Client: A tryptophan sits on a helix in this site on sirohydrochlorin cobaltochelatase, from Pseudomonadota.
The target sequence is: MTHDRAVVLFGHGARDPAWAQPMERVRDTLRALAPELGVELAFLEFLAPTLDEAIDALVAHGARRIVIVPMFIARGGHLKNDLPKLVAAACERHPGCEIVQVLAVGEAEPVVAAMASYARQCAMEGDG
The starting minibinder is: SEEEKQAIKMLLFFEYQTKTEQLYDKYNALIEEHLGKGKKEFEAAFEKDHDEMRAALTKKFYAVDQ

Predicted complex (target, then binder):
Amino acid sequence: MTHDRAVVLFGHGARDPAWAQPMERVRDTLRALAPELGVELAFLEFLAPTLDEAIDALVAHGARRIVIVPMFIARGGHLKNDLPKLVAAACERHPGCEIVQVLAVGEAEPVVAAMASYARQCAMEGDG
Amino acid sequence: SEEEKQAIKMLLFFEYQTKTEQLYDKYNALIEEHLGKGKKEFEAAFEKDHDEMRAALTKKFYAVDQ
């Protein structure tokens, strides 16, 4: 199945591939929530695919819009500097595809809202 | 429970990611501060710290399934 919209869940990578399991859980959950999206993992190093490999494959399979979601609490200086360069290079390789990065998951307002809702829920459960 | 195991694995994953980025930032800043002098020594120190952090967290990660 081809998808014109895709998400890349982006992590640093690790020498032990077991560390991909939490990202795989998010990927599988997102695929179930939105089967119309292409959803792939990508890693900065140690594991395949790299960000470039994932983007190139998605475009080859019909992606016209790709969103890069950094799977980090916050981006450090390393990622703040390096990821925009990788995205810019990918845009140059694929002028017919819109490729954008978004805030790291820990920086995103919907995640902050979810944490607040959970805290409220926990406080209210003690009312019994 | 399986839900608790997956939550702990997710926390360990984000800790691993955060500490990895902190180590890169630390040692890149040190190399930059010294205008590249001592680069090999800083890279060796990075690798030592990275290996220690990786080993400790990976042990915890596998222990979740025990």
């Amino acid at each position: 199945m081809t998808h014109d919209r895709a998400v890349v869940l982006f992590g640093h990578g690790a020498r032990d591939p077991a560390w991909a399991q939490p990202m795989e859980r998010v990927r599988d959950t997102l695929r179930a929530l939105a089967p119309e999206l292409g959803v792939e993992l990508a890693f900065l190093e140690f594991l395949a695919p790299t960000l470039d490999e994932a983007i190139d494959a998605l475009v080859a399979h019909g992606a016209r819009r790709i969103v890069i979601v950094p799977m980090f609490i916050a981006r450090g200086g390393h990622l703040k500097n390096d990821l925009p360069k990788l995205v810019a290079a990918a845009c140059e390789r694929h002028p017919g595809c819109e490729i954008v990065q978004v805030l790291a998951v820990g920086e995103a307002e919907p995640v902050v809202a979810a944490m607040a809702s959970y805290a409220r829920q926990c406080a209210m459960e003690g009312d019994g | 429970s399986e839900e608790e195991k997956q939550a702990i694995k997710m926390l360990l994953f984000f800790e691993y990611q955060t500490k990895t980025e902190q180590l890169y930032d630390k040692y890149n800043a040190l190399i930059e501060e010294h205008l590249g002098k001592g680069k090999k020594e800083f890279e060796a120190a990075f690798e030592k710290d990275h290996d220690e952090m990786r080993a400790a967290l990976t042990k915890k990660f596998y222990a979740v399934d025990q």
How do they meet?

Consultant: That tryptophan is target W19, and both binder helices lie against it. Helix 1 also runs past target H12 and the stretch from M71 to L79, while helix 2 faces target R15, D16 and F46. All structures and effects here are predictions from a model, untested by experiment. Each mutant alters the binder and is compared with the reference, the best design so far.

Client: What does H50Y + R54E do on helix 2?

Consultant: It is predicted to bind more tightly, and becomes the reference. R54 puts a positive charge beside target R15, whereas E54 forms a salt bridge with it, as binder E47 and D51 now do. Y50 keeps the contact with target F46 and adds R15. Turning repulsion into attraction probably helps, though neither mutation is isolated.

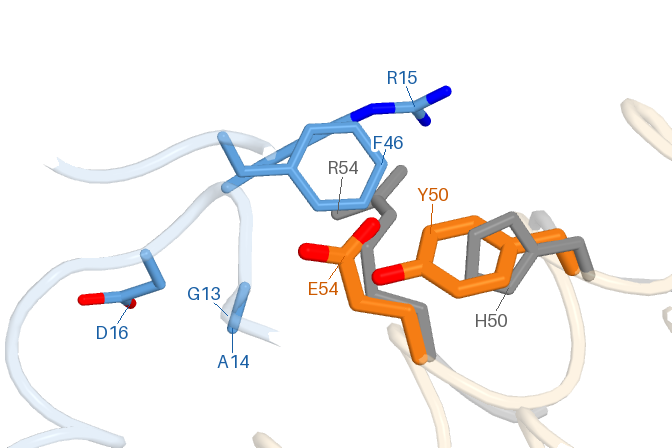
H50Y + R54E near target R15, D16 and F46, with old side chains gray, new ones orange and target residues blue. Throughout, dashed lines are the polar contacts of just the one model drawn; the discussion ignores those that don't recur across predictions.

Client: And L12M + Y16S, on helix 1?

Consultant: Predicted binding is weaker. Both positions still touch target W19, but the small serine cannot reach A14, and binder F13 loses W19. Binder E54 also trades its salt bridge for backbone hydrogen bonds. Thinner packing around the tryptophan may be the cost.

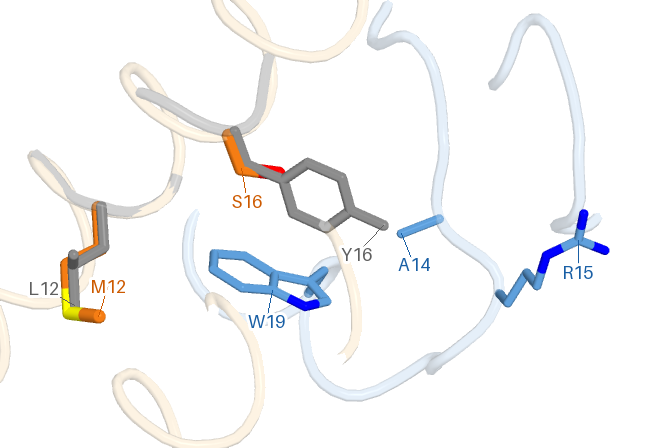
L12M + Y16S beside target A14, R15 and W19.

Client: What about S1G + Y16L + Y24K?

Consultant: This mutant is predicted to bind more tightly, so all three mutations join the reference. On helix 1, K24 replaces tyrosine's hydrogen bond to target E45 with a salt bridge, still resting against H12 and H78. L16 keeps target W19 but gives up A14, and position 1 stays off the interface. Binder E54 shifts from its salt bridge to the backbone of target R15. The new charge pair is a plausible contributor, but its share is unknown.

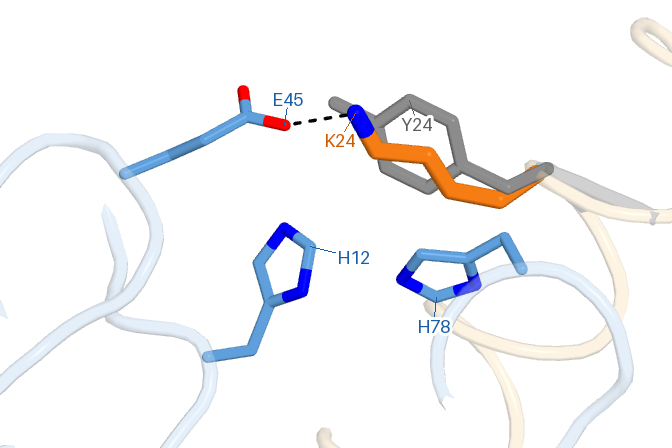
Y24K among target H12, E45 and H78.

Client: How does E47R + E54K fare?

Consultant: It is predicted to bind much more weakly. Both helix 2 positions now bring positive charge near target R15. The hydrogen bonds from E54 to the target backbone at R15 and D16 disappear, along with binder D51's salt bridge. Repulsion is the likely explanation.

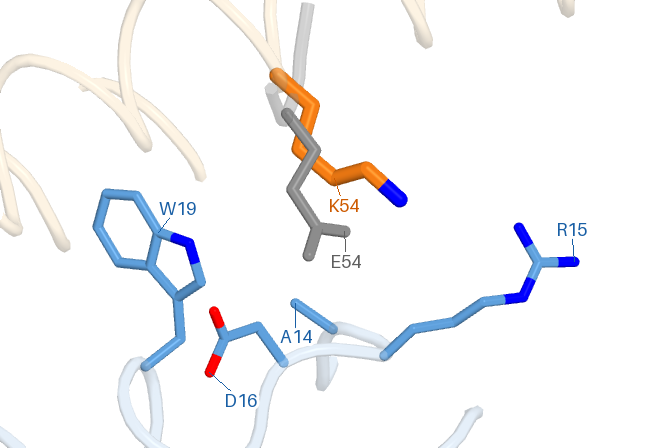
E54K near target A14, R15, D16 and W19.

Client: And L16M + E54Y?

Consultant: The model has it binding more weakly. M16 touches target W19 as leucine does. Y54 still lies against target R15 and bonds to the D16 backbone, but loses A14 and the bond to R15's backbone. Glutamate seems to fit this loop better than a bulky neutral ring.

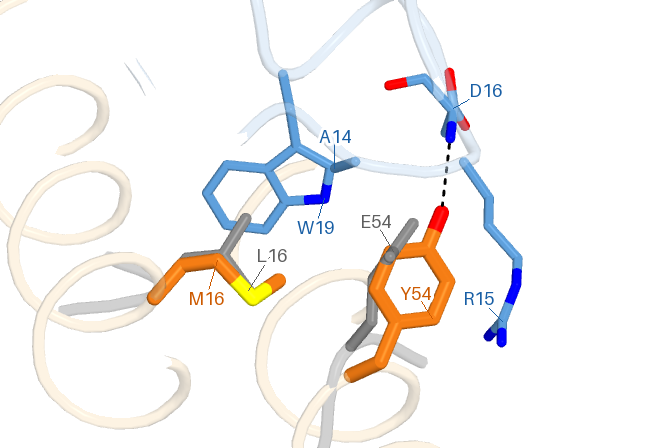
L16M + E54Y with target A14, R15, D16 and W19.

Client: What happens with K9F + T20S on helix 1?

Consultant: Much weaker binding is predicted. In the reference, K9 only grazes target Q21 and P22, and T20 rests on H12. The mutant cannot be placed reliably on the target, so contacts cannot tell us whether the added ring or the missing methyl is responsible.

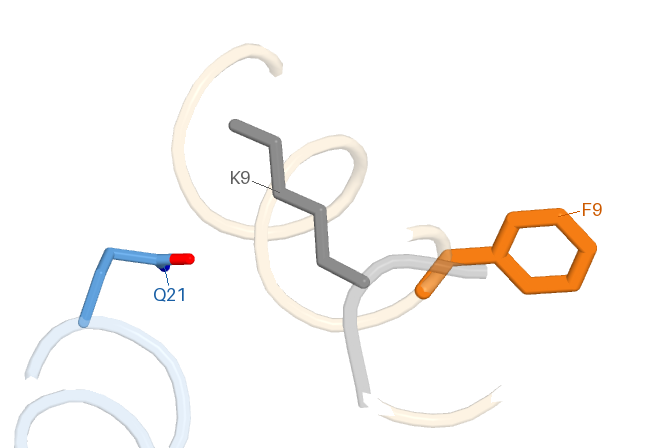
K9F near target Q21, with the mutant laid onto the reference's pose.

Client: What of Q6I + Y62T?

Consultant: That pair is expected to bind far more weakly. On helix 1, I6 retains target R25 but cannot hydrogen bond to Q21. Near the end of helix 2, T62 loses tyrosine's hydrogen bond to target D16 and its packing against D16 and A18. Threonine is probably too short, though either mutation could contribute.

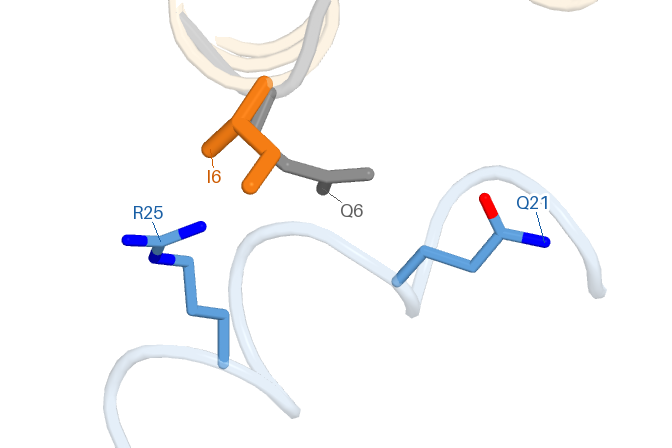
Q6I beside target Q21 and R25.

Client: Suppose we take L16Y + L35G + Y50H?

Consultant: It is predicted to bind more weakly. Yet Y16 adds contact with target G13 and A14, including a backbone hydrogen bond, and H50 keeps F46. Loop position 35 stays clear of the target. Elsewhere, binder Q6 loses target Q21 and binder K24 loses H12, but the contacts offer no clear explanation.

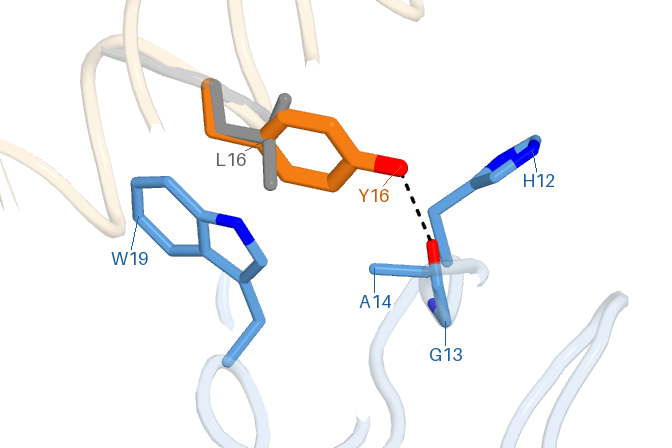
L16Y with target H12, G13, A14 and W19.

Client: And Y50F + Y62K on helix 2?

Consultant: Binding is predicted to be far weaker, with no dependable bound arrangement to inspect. F50 removes a hydroxyl from the ring that meets target F46, while K62 removes the ring that meets D16 and A18. Lysine might seem a natural partner for aspartate, but nothing here suggests it can replace that tyrosine.

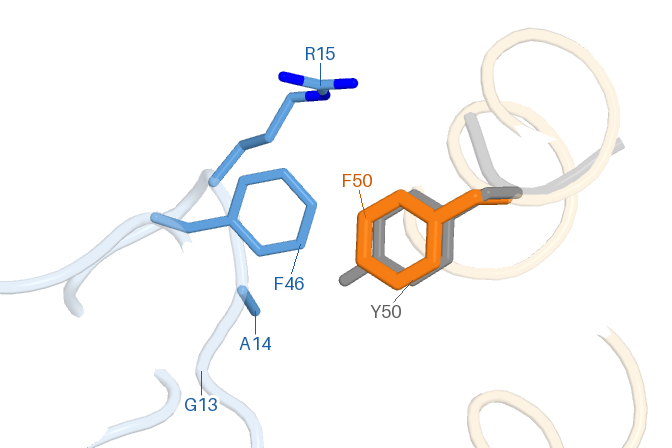
Y50F near target G13, A14, R15 and F46.

Client: How about Q17W + D25L on helix 1?

Consultant: This one is modelled as binding much more weakly. Q17 hydrogen bonds to the target backbone at H12 and M71, and D25 does so at G77 and H78. W17 merely leans on target H12 and F72, and L25 makes no lasting contact. Hydrophobic bulk apparently cannot substitute for polar groups matched to exposed backbone.

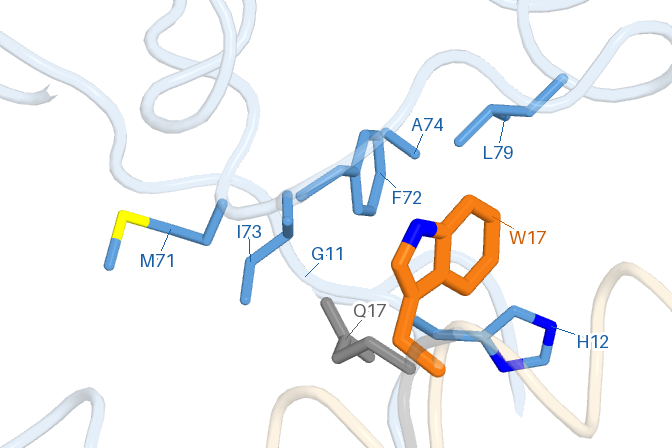
Q17W among target H12, M71, F72 and I73.

Client: What does F14I + Y50W give?

Consultant: A large drop in predicted binding. F14, on helix 1, covers a hydrophobic patch of target M71, F72, I73 and V105, of which I14 reaches only I73. Binder F13 also loses M71. W50 adds target E45 alongside F46, which presumably cannot make up for uncovering that patch.

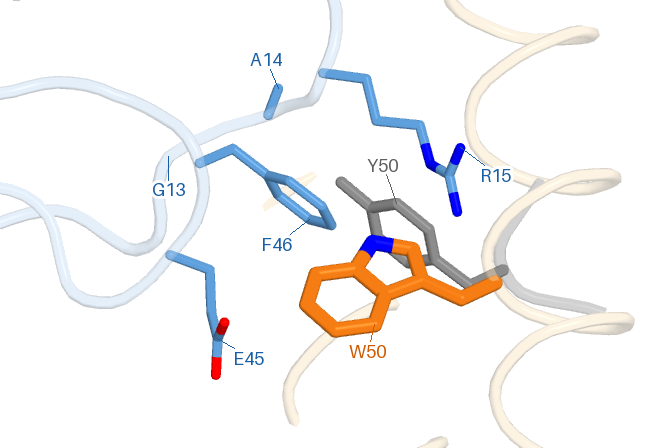
Y50W beside target R15, E45 and F46.

Client: And L12A + D51V?

Consultant: The mutant is predicted to bind more weakly. A12 still touches target W19, with less side chain to offer. V51, on helix 2, loses aspartate's salt bridge and only brushes target R15. Both the lost charge and the smaller surface could matter.

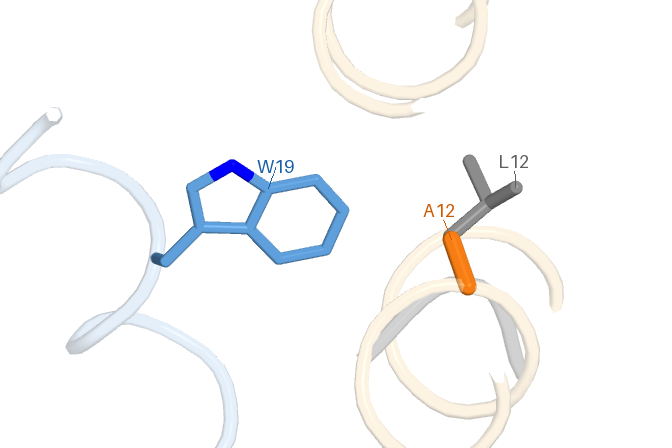
L12A next to target W19.

Client: What follows from T18I + E21R + K24Q on helix 1?

Consultant: It is expected to bind far more weakly. E21 hydrogen bonds to target H78 and the G76 backbone, whereas R21 just touches G76. Q24 gives up the salt bridge to target E45, and I18 loses a marginal contact with I73. Binder D25 loses its backbone bonds too, suggesting that this polar network works as a unit.

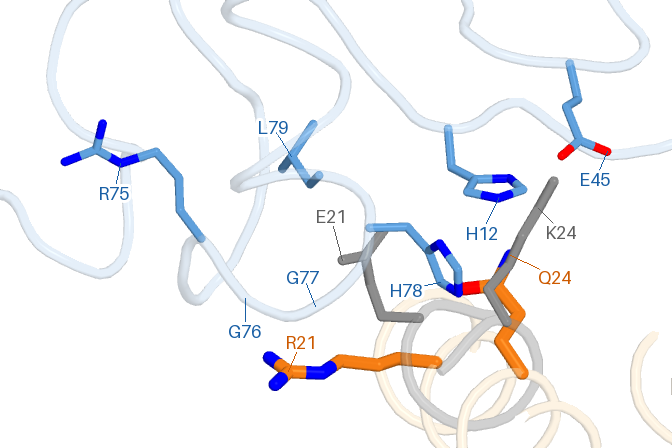
E21R + K24Q near target H12, E45, G76 and H78.

Client: And F13L + Y50F + F61V?

Consultant: Predicted binding weakens greatly, and the mutant's position on the target is uncertain. In the reference, F13 on helix 1 nestles against target W19, P22, M23 and M71, while F61 on helix 2 meets A18, W19 and P22. Replacing both rings with smaller side chains plausibly undoes the packing around the tryptophan, though Y50F cannot be separated out.

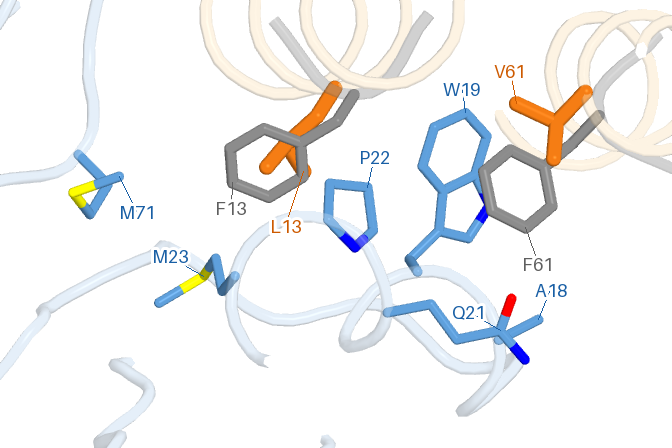
F13L + F61V around target A18, W19, P22, M23 and M71.

Client: How does Y50S + Y62F compare?

Consultant: It is predicted to bind much more weakly. S50 exchanges packing against target F46 for a hydrogen bond to R15. F62 stays against target D16 and A18 but lacks the hydroxyl that bonds to D16. The ring at 50, the hydroxyl at 62, or both appear valuable.

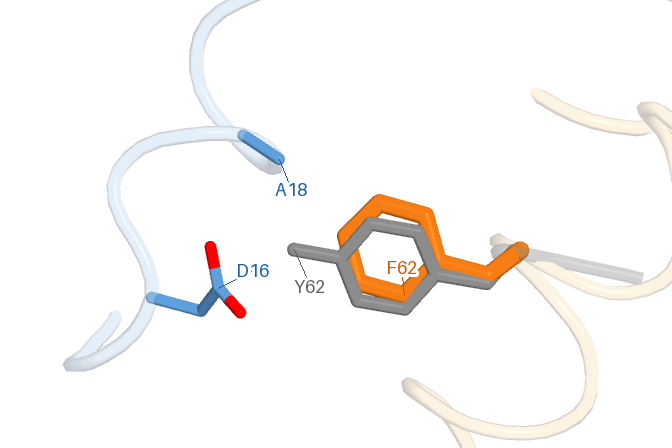
Y62F beside target D16 and A18.

Client: What about M10L + Q17W on helix 1?

Consultant: The prediction is far weaker binding. L10 scarcely reaches target P22, where methionine rests. W17 contacts target H12, F72 and L79 but forfeits glutamine's backbone bonds, and binder D25 loses its own despite being unchanged. The large ring may displace the helix from that loop.

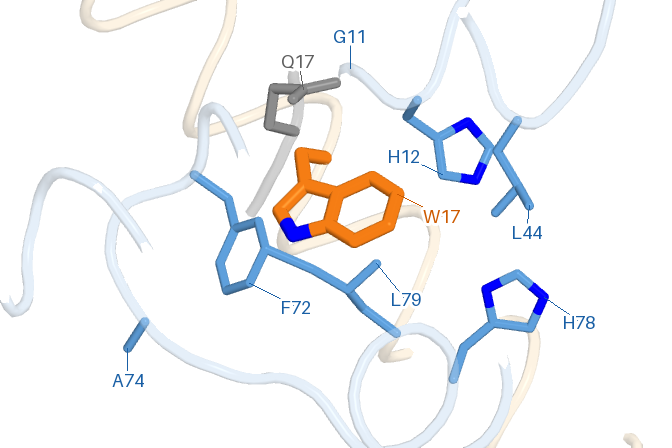
Q17W with target H12, F72, H78 and L79.

Client: Which design comes out best?

Consultant: The one carrying S1G + Y16L + Y24K + H50Y + R54E. It is predicted to bind far more tightly than the start, with a confidently modelled interface.
Its sequence is: GEEEKQAIKMLLFFELQTKTEQLKDKYNALIEEHLGKGKKEFEAAFEKDYDEMEAALTKKFYAVDQ

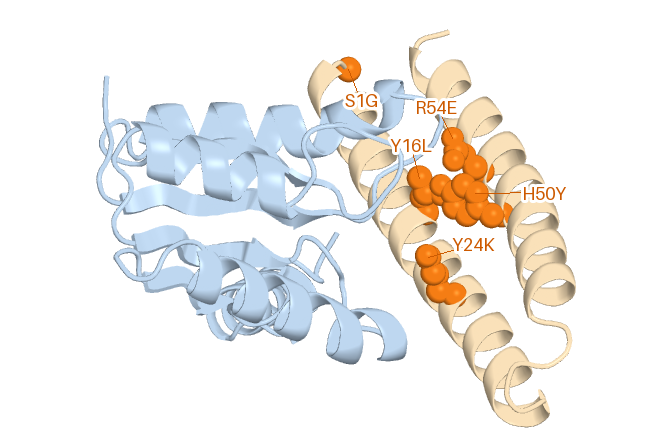
The whole final complex, with the target pale blue, the binder pale orange and side chains that differ from the start as orange spheres.

Client: So what does this target want from a binder?

Consultant: The predictions favor aromatic rings at binder 13 and 61 around target W19 and P22, supported by hydrophobic residues at 10, 12 and 16, and phenylalanine at 14 on the M71 patch. Further along helix 1 they favor polar side chains: Q17, E21 and D25 for the target's loop backbone, and K24 opposite target E45. On helix 2 they favor acids at 51 and 54 beside target R15, and tyrosines at 50 and 62 for target F46 and D16.

Because the mutations come in groups, each preference is an inference. Together they argue against positive charge near target R15, shrinking the rings at binder 13, 14, 61 and 62, and trading backbone hydrogen bonds for hydrophobic bulk.